User: A binder has to cover a target's greasy side chains without stranding the charged and polar groups among them. How does that play out for a 78-residue minibinder against a ribbon-helix-helix domain-containing protein from Azospirillum?

The target is: MLQATNKKRGGIATGRGSIDLEALMVWPQLSARVVPKNGVTARLRLEKAVWEGLDAIAELEGKPTQQLCAELEENRPKNEALSTTIRTFVLGYFRKAESA

The starting binder is: SPSIKEIEFEVLLLFIDRLRRRKALRKYTEDVVEAILNGSPELEKKMEKFLEIASKYLSEKQVELLKYAMEVILRAMQ

Predicted starting complex, target first:
Amino acid sequence: MLQATNKKRGGIATGRGSIDLEALMVWPQLSARVVPKNGVTARLRLEKAVWEGLDAIAELEGKPTQQLCAELEENRPKNEALSTTIRTFVLGYFRKAESA
Amino acid sequence: SPSIKEIEFEVLLLFIDRLRRRKALRKYTEDVVEAILNGSPELEKKMEKFLEIASKYLSEKQVELLKYAMEVILRAMQ
């Protein structure tokens, strides 16, 4: 459990530009989008940072985010939540980009 | 709006934080997250212990992602 301390740690903020670590890890902003799921659509709630990562990847791949979501749903492993599939994809994409 | 590197850093932090949802990893995840938030000099030591325990429960792919996340975070915290 993240422990809120009332204030952002100044040392962390100065080392990492404008990222607010406390806001991200203690009070993550969630947002919902309508995405393809199970042959129809569903409202999916994810951390704002994860949606931003997905949007950035879609832009790099030259496709709309909704198309990327449809591809991820199509290839979603059996018994895995779509949210997990998306989070894993975003993280794996950035890992591959750095090591290549 | 945040840069691609800032987005990556946030996603990596969220990946680590979510591992608390696994009962066996919760205590170790909390130790690492607290060390990150507080800028603890013991962060690397706590990360090493966390990785040791996590390797017993995570898939090989998840362990590699965790190692990557830890490397990025340690570099950024220096």

Advisor: The answers come from a model's assessment of the interface, so structures and binding outcomes alike are computed, not measured. Each variant is built on the working design, the best so far. The starting binder has no reliable placement on the target, so its contacts are unknown.

User: True or false: E6D/L65F, in binder helices 1 and 4, weakens binding.

Advisor: True, predicted binding is weaker. With a shorter acid and a new aromatic ring, the binder still cannot be placed reliably, and no contacts explain the loss.

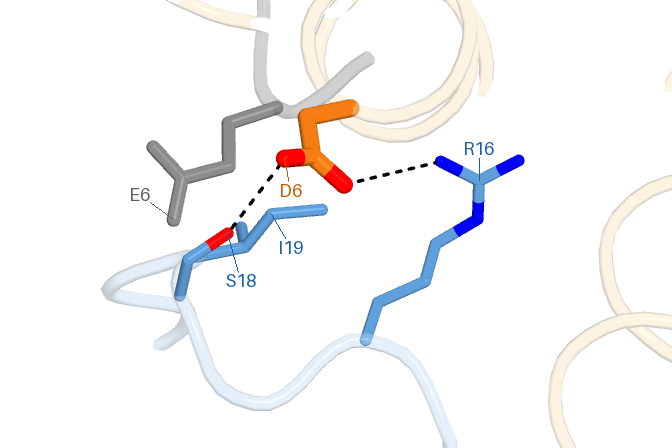
E6D near target R16, S18 and I19, with the old side chain gray, the new one orange and target residues blue. Throughout, dashed lines are the polar contacts of just the one model drawn; only those that persist from model to model count as bonds in the text.

User: What affinity change is expected for I4L/L37Y, in helices 1 and 2?

Advisor: A decrease. Placement remains uncertain, and the two edits' effects cannot be separated.

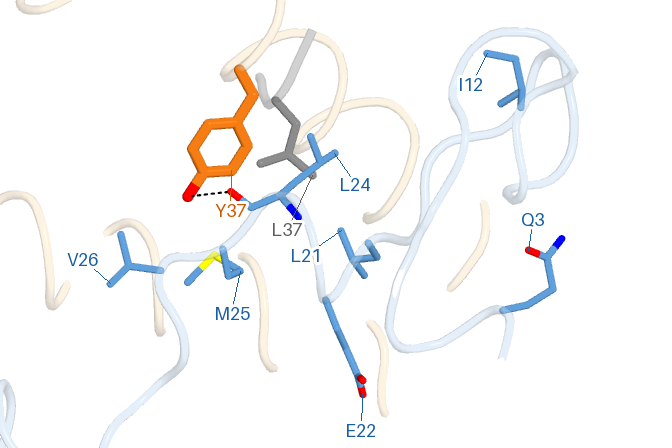
L37Y with target L21, L24 and M25.

User: Is E10K, a charge reversal in helix 1, worse at binding than the working design?

Advisor: Yes, it is predicted to be worse. Without a dependable pose, no particular target charge can be blamed.

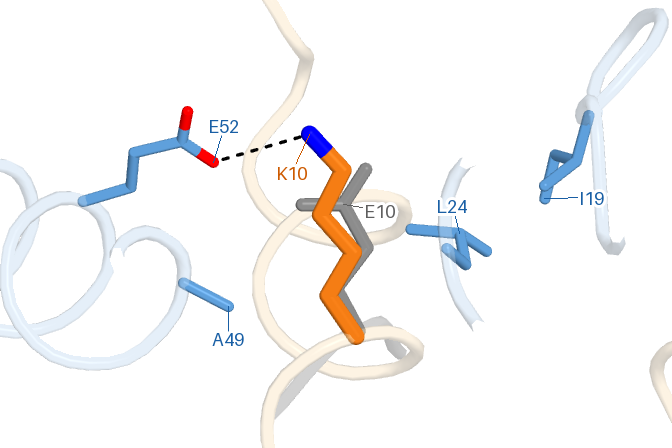
E10K with target I19, L24, A49 and E52.

User: Would V11L, which enlarges a helix 1 side chain, loosen the binder's grip?

Advisor: Yes, the modelled grip loosens. The complex is again too uncertain to say why, and the starting binder remains the working design.

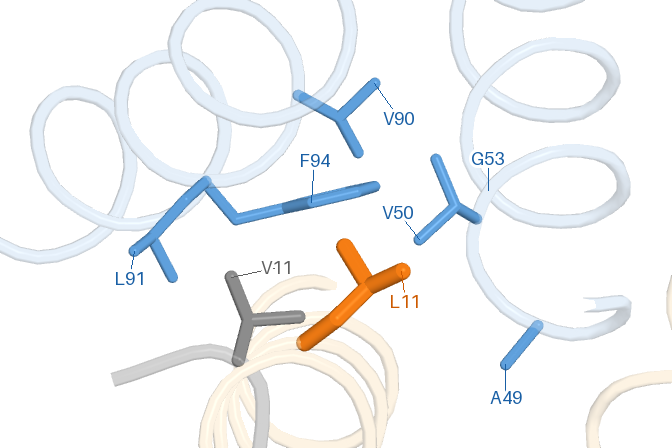
V11L with target A49, V90, L91 and F94.

User: Is complex formation favoured or disfavoured by I7N, which puts an amide in helix 1?

Advisor: Favoured, in the prediction, and I7N is kept. The binder now has a defined pose, with its N7 hydrogen bonding to the backbone of target A49 and G53. Isoleucine's side chain cannot make such bonds, which plausibly fix the helix's position.

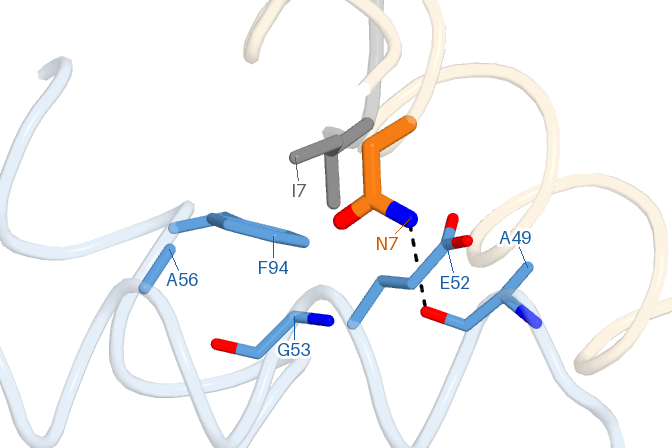
I7N with target A49, E52 and G53.

User: Binder D17, in helix 1, has no consistent target contact. Should D17A be considered a downgrade?

Advisor: No, it is a large predicted upgrade and carries forward. Binder A17 and I36 now rest against target M25, and binder R20 hydrogen bonds to that methionine's backbone, although binder Y68 leaves target L91. Removing a carboxylate that is costly to bury probably lets the surfaces close.

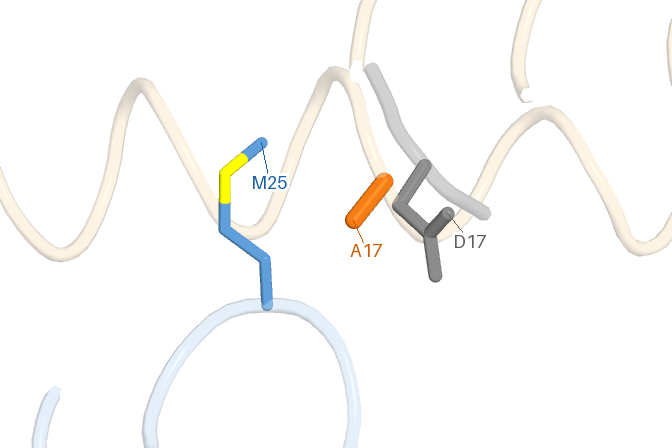
D17A beside target M25.

User: Binder L14, in helix 1, lies against target L24, P28 and E47. True or false: L14V weakens binding.

Advisor: False, predicted binding strengthens, and the edit stays. Valine retains only target E47, and binder E10 loses target A49, but binder L65 and Y68 gain target T88 and L91, respectively. A smaller side chain may let helix 4 settle closer.

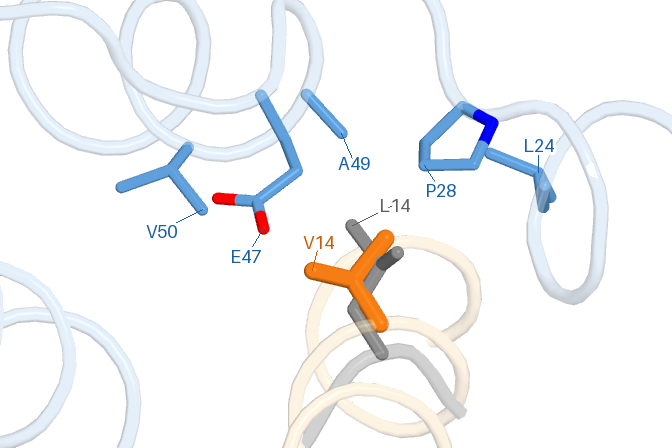
L14V with target L24, P28 and E47.

User: Binder E10 now touches target L24 and sits near the like charge of target E52. What affinity change is expected from E10K here?

Advisor: A decrease. Lysine still touches target L24, and binder I4 and V11 gain hydrophobic contacts, but binder N7 loses its backbone hydrogen bonds and its contact with target E52. That disruption may outweigh any relief from repulsion.

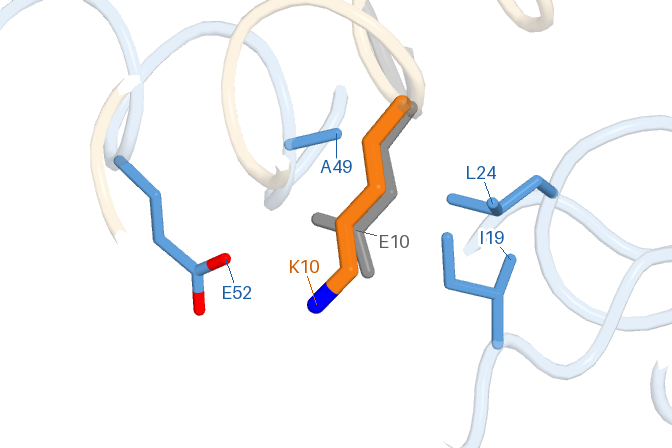
E10K with target L24, A49 and E52.

User: Binder K61, in helix 4, leans on target T88. Is K61R worse than the working design?

Advisor: No, predicted binding is about equivalent, and lysine stays. Arginine lies near the positive charge of target R95 instead, with no evident net cost or benefit.

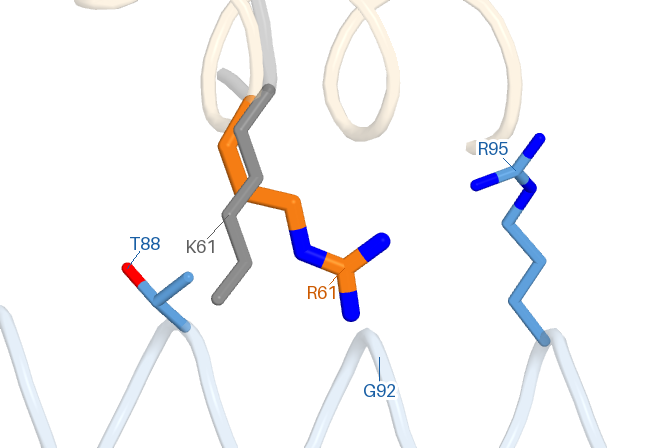
K61R with target T88, G92 and R95.

User: Binder N7 bonds to the backbone of target A49 and G53 and touches target E52. Would N7S lose grip?

Advisor: Yes, the computed grip loosens. Serine only grazes target E52, G53 and F94; binder I4 gains target F94 while binder V11 loses target A49. Serine is polar but probably too short to reproduce the amide's bonds.

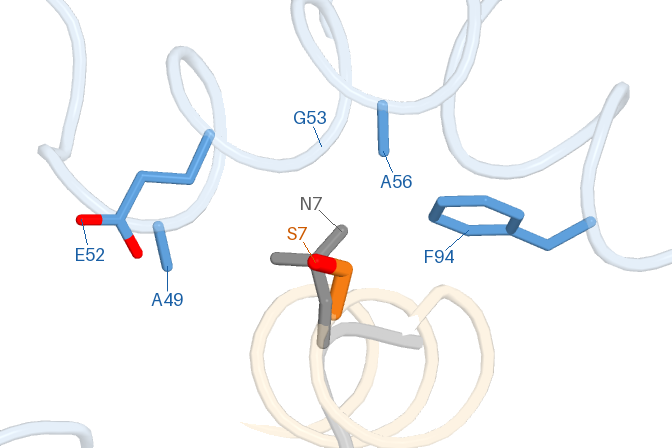
N7S with target A49, E52, G53 and F94.

User: In helix 1, binder F9 skims target I12 and I19, while binder L12 presses on target L91. Does F9L/L12A favour or disfavour complex formation?

Advisor: It is predicted to favour it, and both edits are kept. Binder L9 fits against target I12 and I19. Binder A12 hardly reaches target L91, but binder V11 takes up that contact. Binder E34 also forms a salt bridge with target R9, and binder I36 meets target L21. Less bulk may improve the fit, though neither edit can be credited alone.

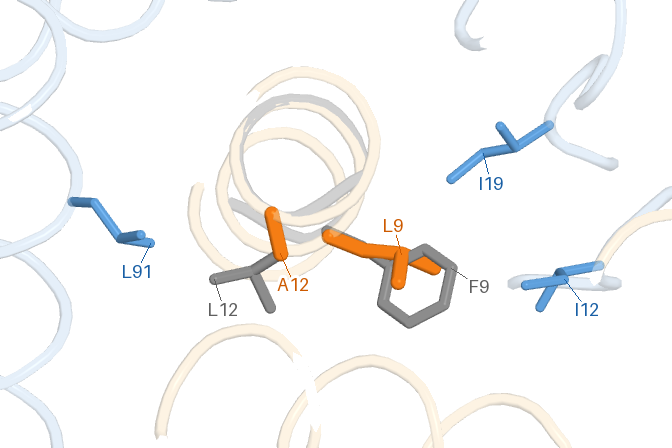
F9L/L12A with target I12, I19 and L91.

User: Binder I16, in helix 1, only brushes target M25. Is I16D a downgrade?

Advisor: Yes, a large predicted one. The binder no longer has a reliable pose. Even a lightly contacting position may be unable to accommodate an acid beside a hydrophobic patch.

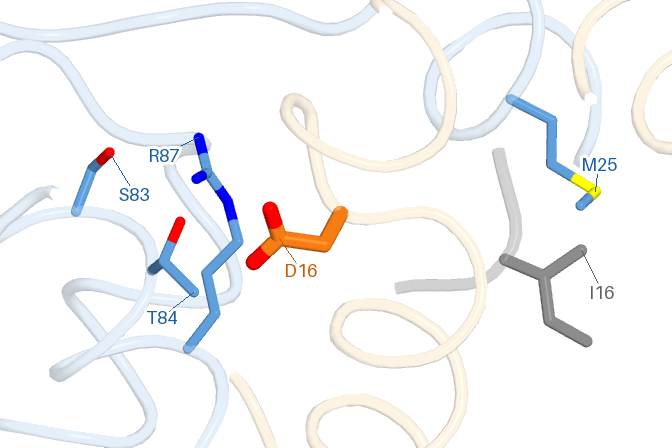
I16D laid onto the earlier design's pose, with target M25, T84 and R87.

User: Binder S3, in a loop, has no lasting target contact. True or false: S3N weakens binding.

Advisor: False; predicted binding barely shifts, and serine stays. Asparagine reaches target R16, but this peripheral contact apparently adds little.

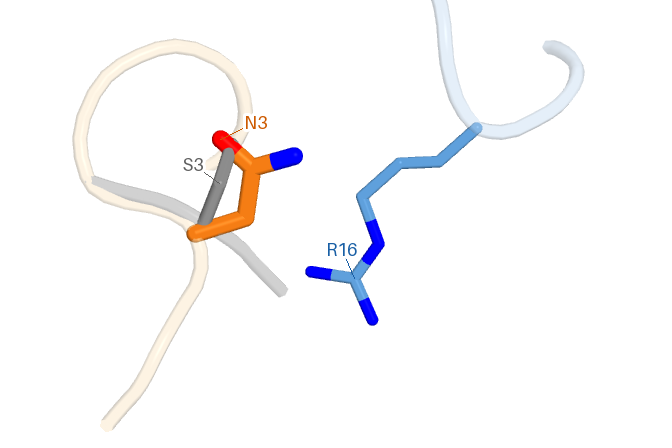
S3N beside target R16.

User: What affinity change is expected for I16L, given isoleucine's faint contact with target M25?

Advisor: None to speak of, so it is not adopted. Leucine finds no steady partner, while binder E6 picks up target T14. Similar size and hydrophobicity probably make the swap tolerable.

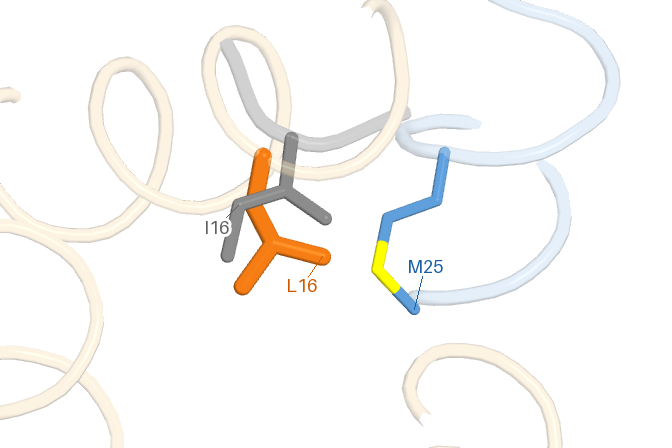
I16L beside target M25.

User: Binder R18, in helix 1, lies against target R87 despite their like charges, and binder L65 covers target T88 and L91. Is R18M/L65F worse at binding?

Advisor: Yes, far worse in the prediction. Methionine scarcely reaches target E47 and R87. Phenylalanine keeps leucine's partners and adds target G92, but target T88 loses its packing with binder K61 and its hydrogen bond with binder Q62. Binder R21 also approaches target R87. The ring may displace helix 4, but either edit could be responsible.

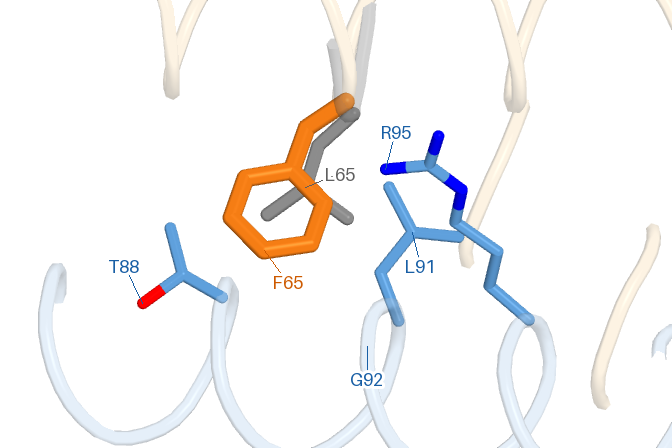
L65F with target T88, L91, G92 and R95.

User: Binder P2, in a loop, touches target E52, and binder R75, in helix 4, forms a salt bridge with target E98. Would P2N/R75H lose grip?

Advisor: No, the modelled grip stays about the same, and the working design is unchanged. Neither new residue holds a target contact, and the bridge from binder E34 to target R9 disappears, while binder E6 gains target T14. The contacts do not explain why these losses cost so little.

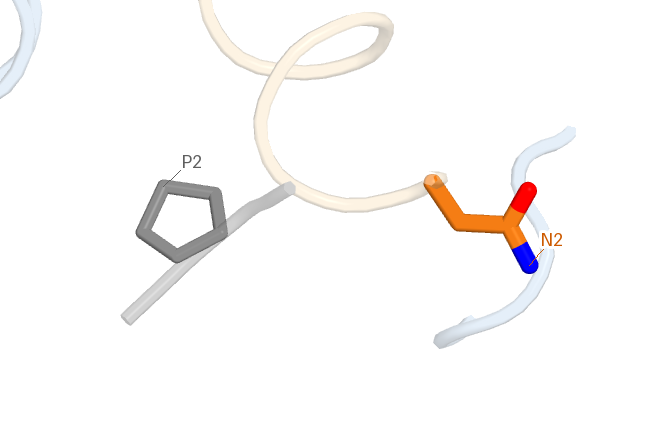
P2N with the old binder laid onto the new pose and no target residue close enough to draw.

User: Binder E10 contacts target I19 and L24 near target E52, and binder I16 still grazes target M25. Is complex formation favoured or disfavoured by E10K/I16W?

Advisor: Favoured, as computed, and both edits carry forward. The pose shifts: binder W16 lies against target L24 and hydrogen bonds to its backbone, while binder K10 only skims target A49 and E52. Binder L13 gains target A23, and binder V14 gains target P28 and V50. In exchange, binder N7 loses its bond to target A49, and binder V11 leaves target A49 and F94. Tryptophan offers both a broad surface and a hydrogen bond donor, which may suit this patch, but its effect is not separated from lysine's.

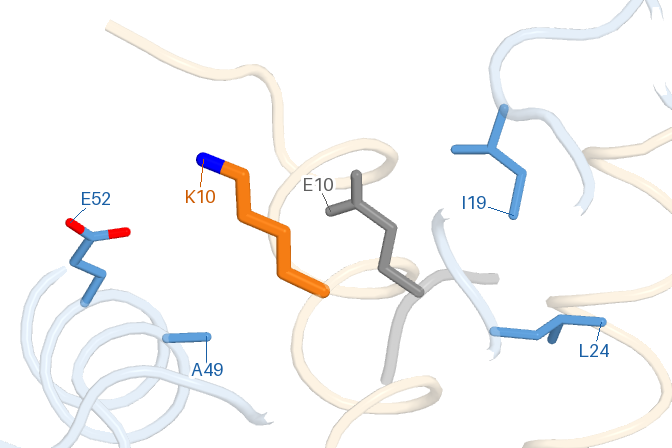
E10K with target I19, L24, A49 and E52.

User: Binder F15, in helix 1, contacts target R87 and L91. Binder A76, in helix 4, touches target I19 and pairs backbone to backbone with target S18 and I19. Should F15Y/A76Y count as a downgrade?

Advisor: Yes, a predicted downgrade. The pose moves, leaving binder Y15 with only target L91 and binder Y76 just brushing target I12. Binder K10 gains target L24, and binder L13 trades target A23 for L21 and M25, but binder V14 loses target P28 and V50. Tyrosine may be too bulky for the backbone pairing, although F15Y could contribute too.

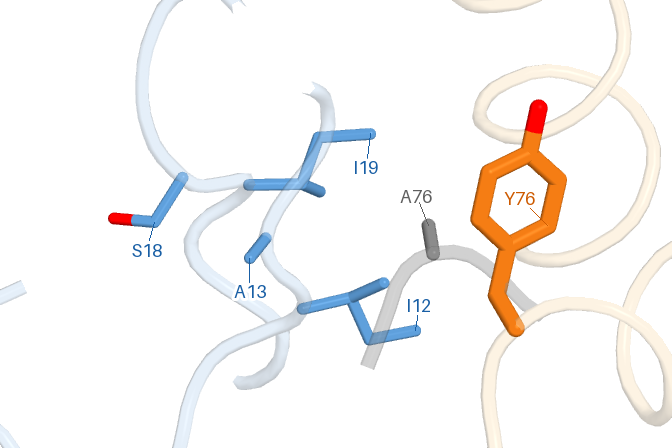
A76Y with target I12, S18 and I19.

User: Binder R18 now forms a salt bridge with target E47 while still lying against target R87. True or false: R18W weakens binding.

Advisor: True, predicted binding weakens. Tryptophan contacts target T84 and R87, and binder V11 and I73 gain target F94 and L24, respectively, but binder M77 loses target I12. The added packing apparently cannot make up for that and the missing salt bridge.

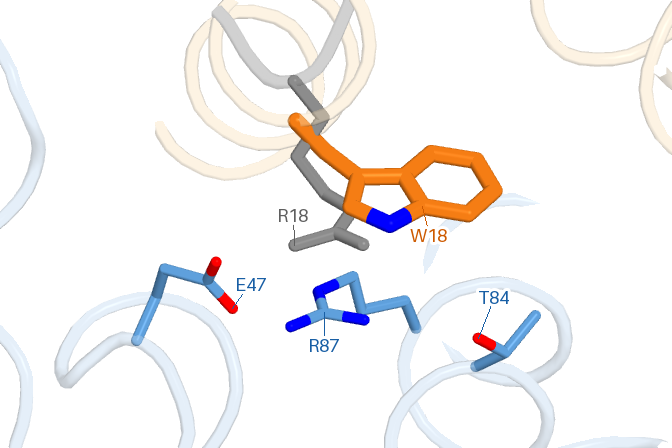
R18W with target E47, T84 and R87.

User: Which design is best overall?

Advisor: The one carrying I7N/F9L/E10K/L12A/L14V/I16W/D17A. It has a confidently modelled interface and far better predicted binding than the start.

Its sequence is: SPSIKENELKVALVFWARLRRRKALRKYTEDVVEAILNGSPELEKKMEKFLEIASKYLSEKQVELLKYAMEVILRAMQ

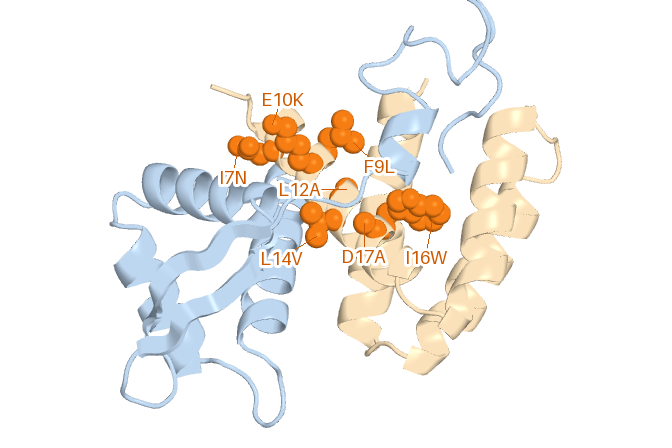
The whole final complex, with the target pale blue, the binder pale orange and side chains that differ from the start as orange spheres.

User: What does this target want from a binder?

Advisor: The predictions favour close hydrophobic packing on two patches. Binder I4, V11, F15, L65 and Y68 cover the target helix around L91 and F94. Binder L9, L13, W16, A17, V33, I36, L37 and M77 cover the target stretch from I19 to P28. Compact side chains suit binder positions 14 and 17, and the smaller pair L9 and A12 works together.

Polar contacts complete the fit. Binder W16, R20, A76 and Q78 hydrogen bond to target backbone, binder R18 pairs with target E47, and binder K5 and R75 pair with target E98, although R75 appears replaceable. Asparagine is preferred to isoleucine or serine at binder position 7, even though its early hydrogen bonds give way to packing on target F94.

The predictions argue against aspartate at binder positions 16 and 17, and against trading binder R18 for a hydrophobic residue. Aromatic rings at binder positions 65 and 76 are suspect, though seen only in paired edits. E10K is disfavoured alone and favoured together with I16W, so a nearby opposite charge is not reason enough for an edit: what the predictions favour is a side chain that fits the whole pose.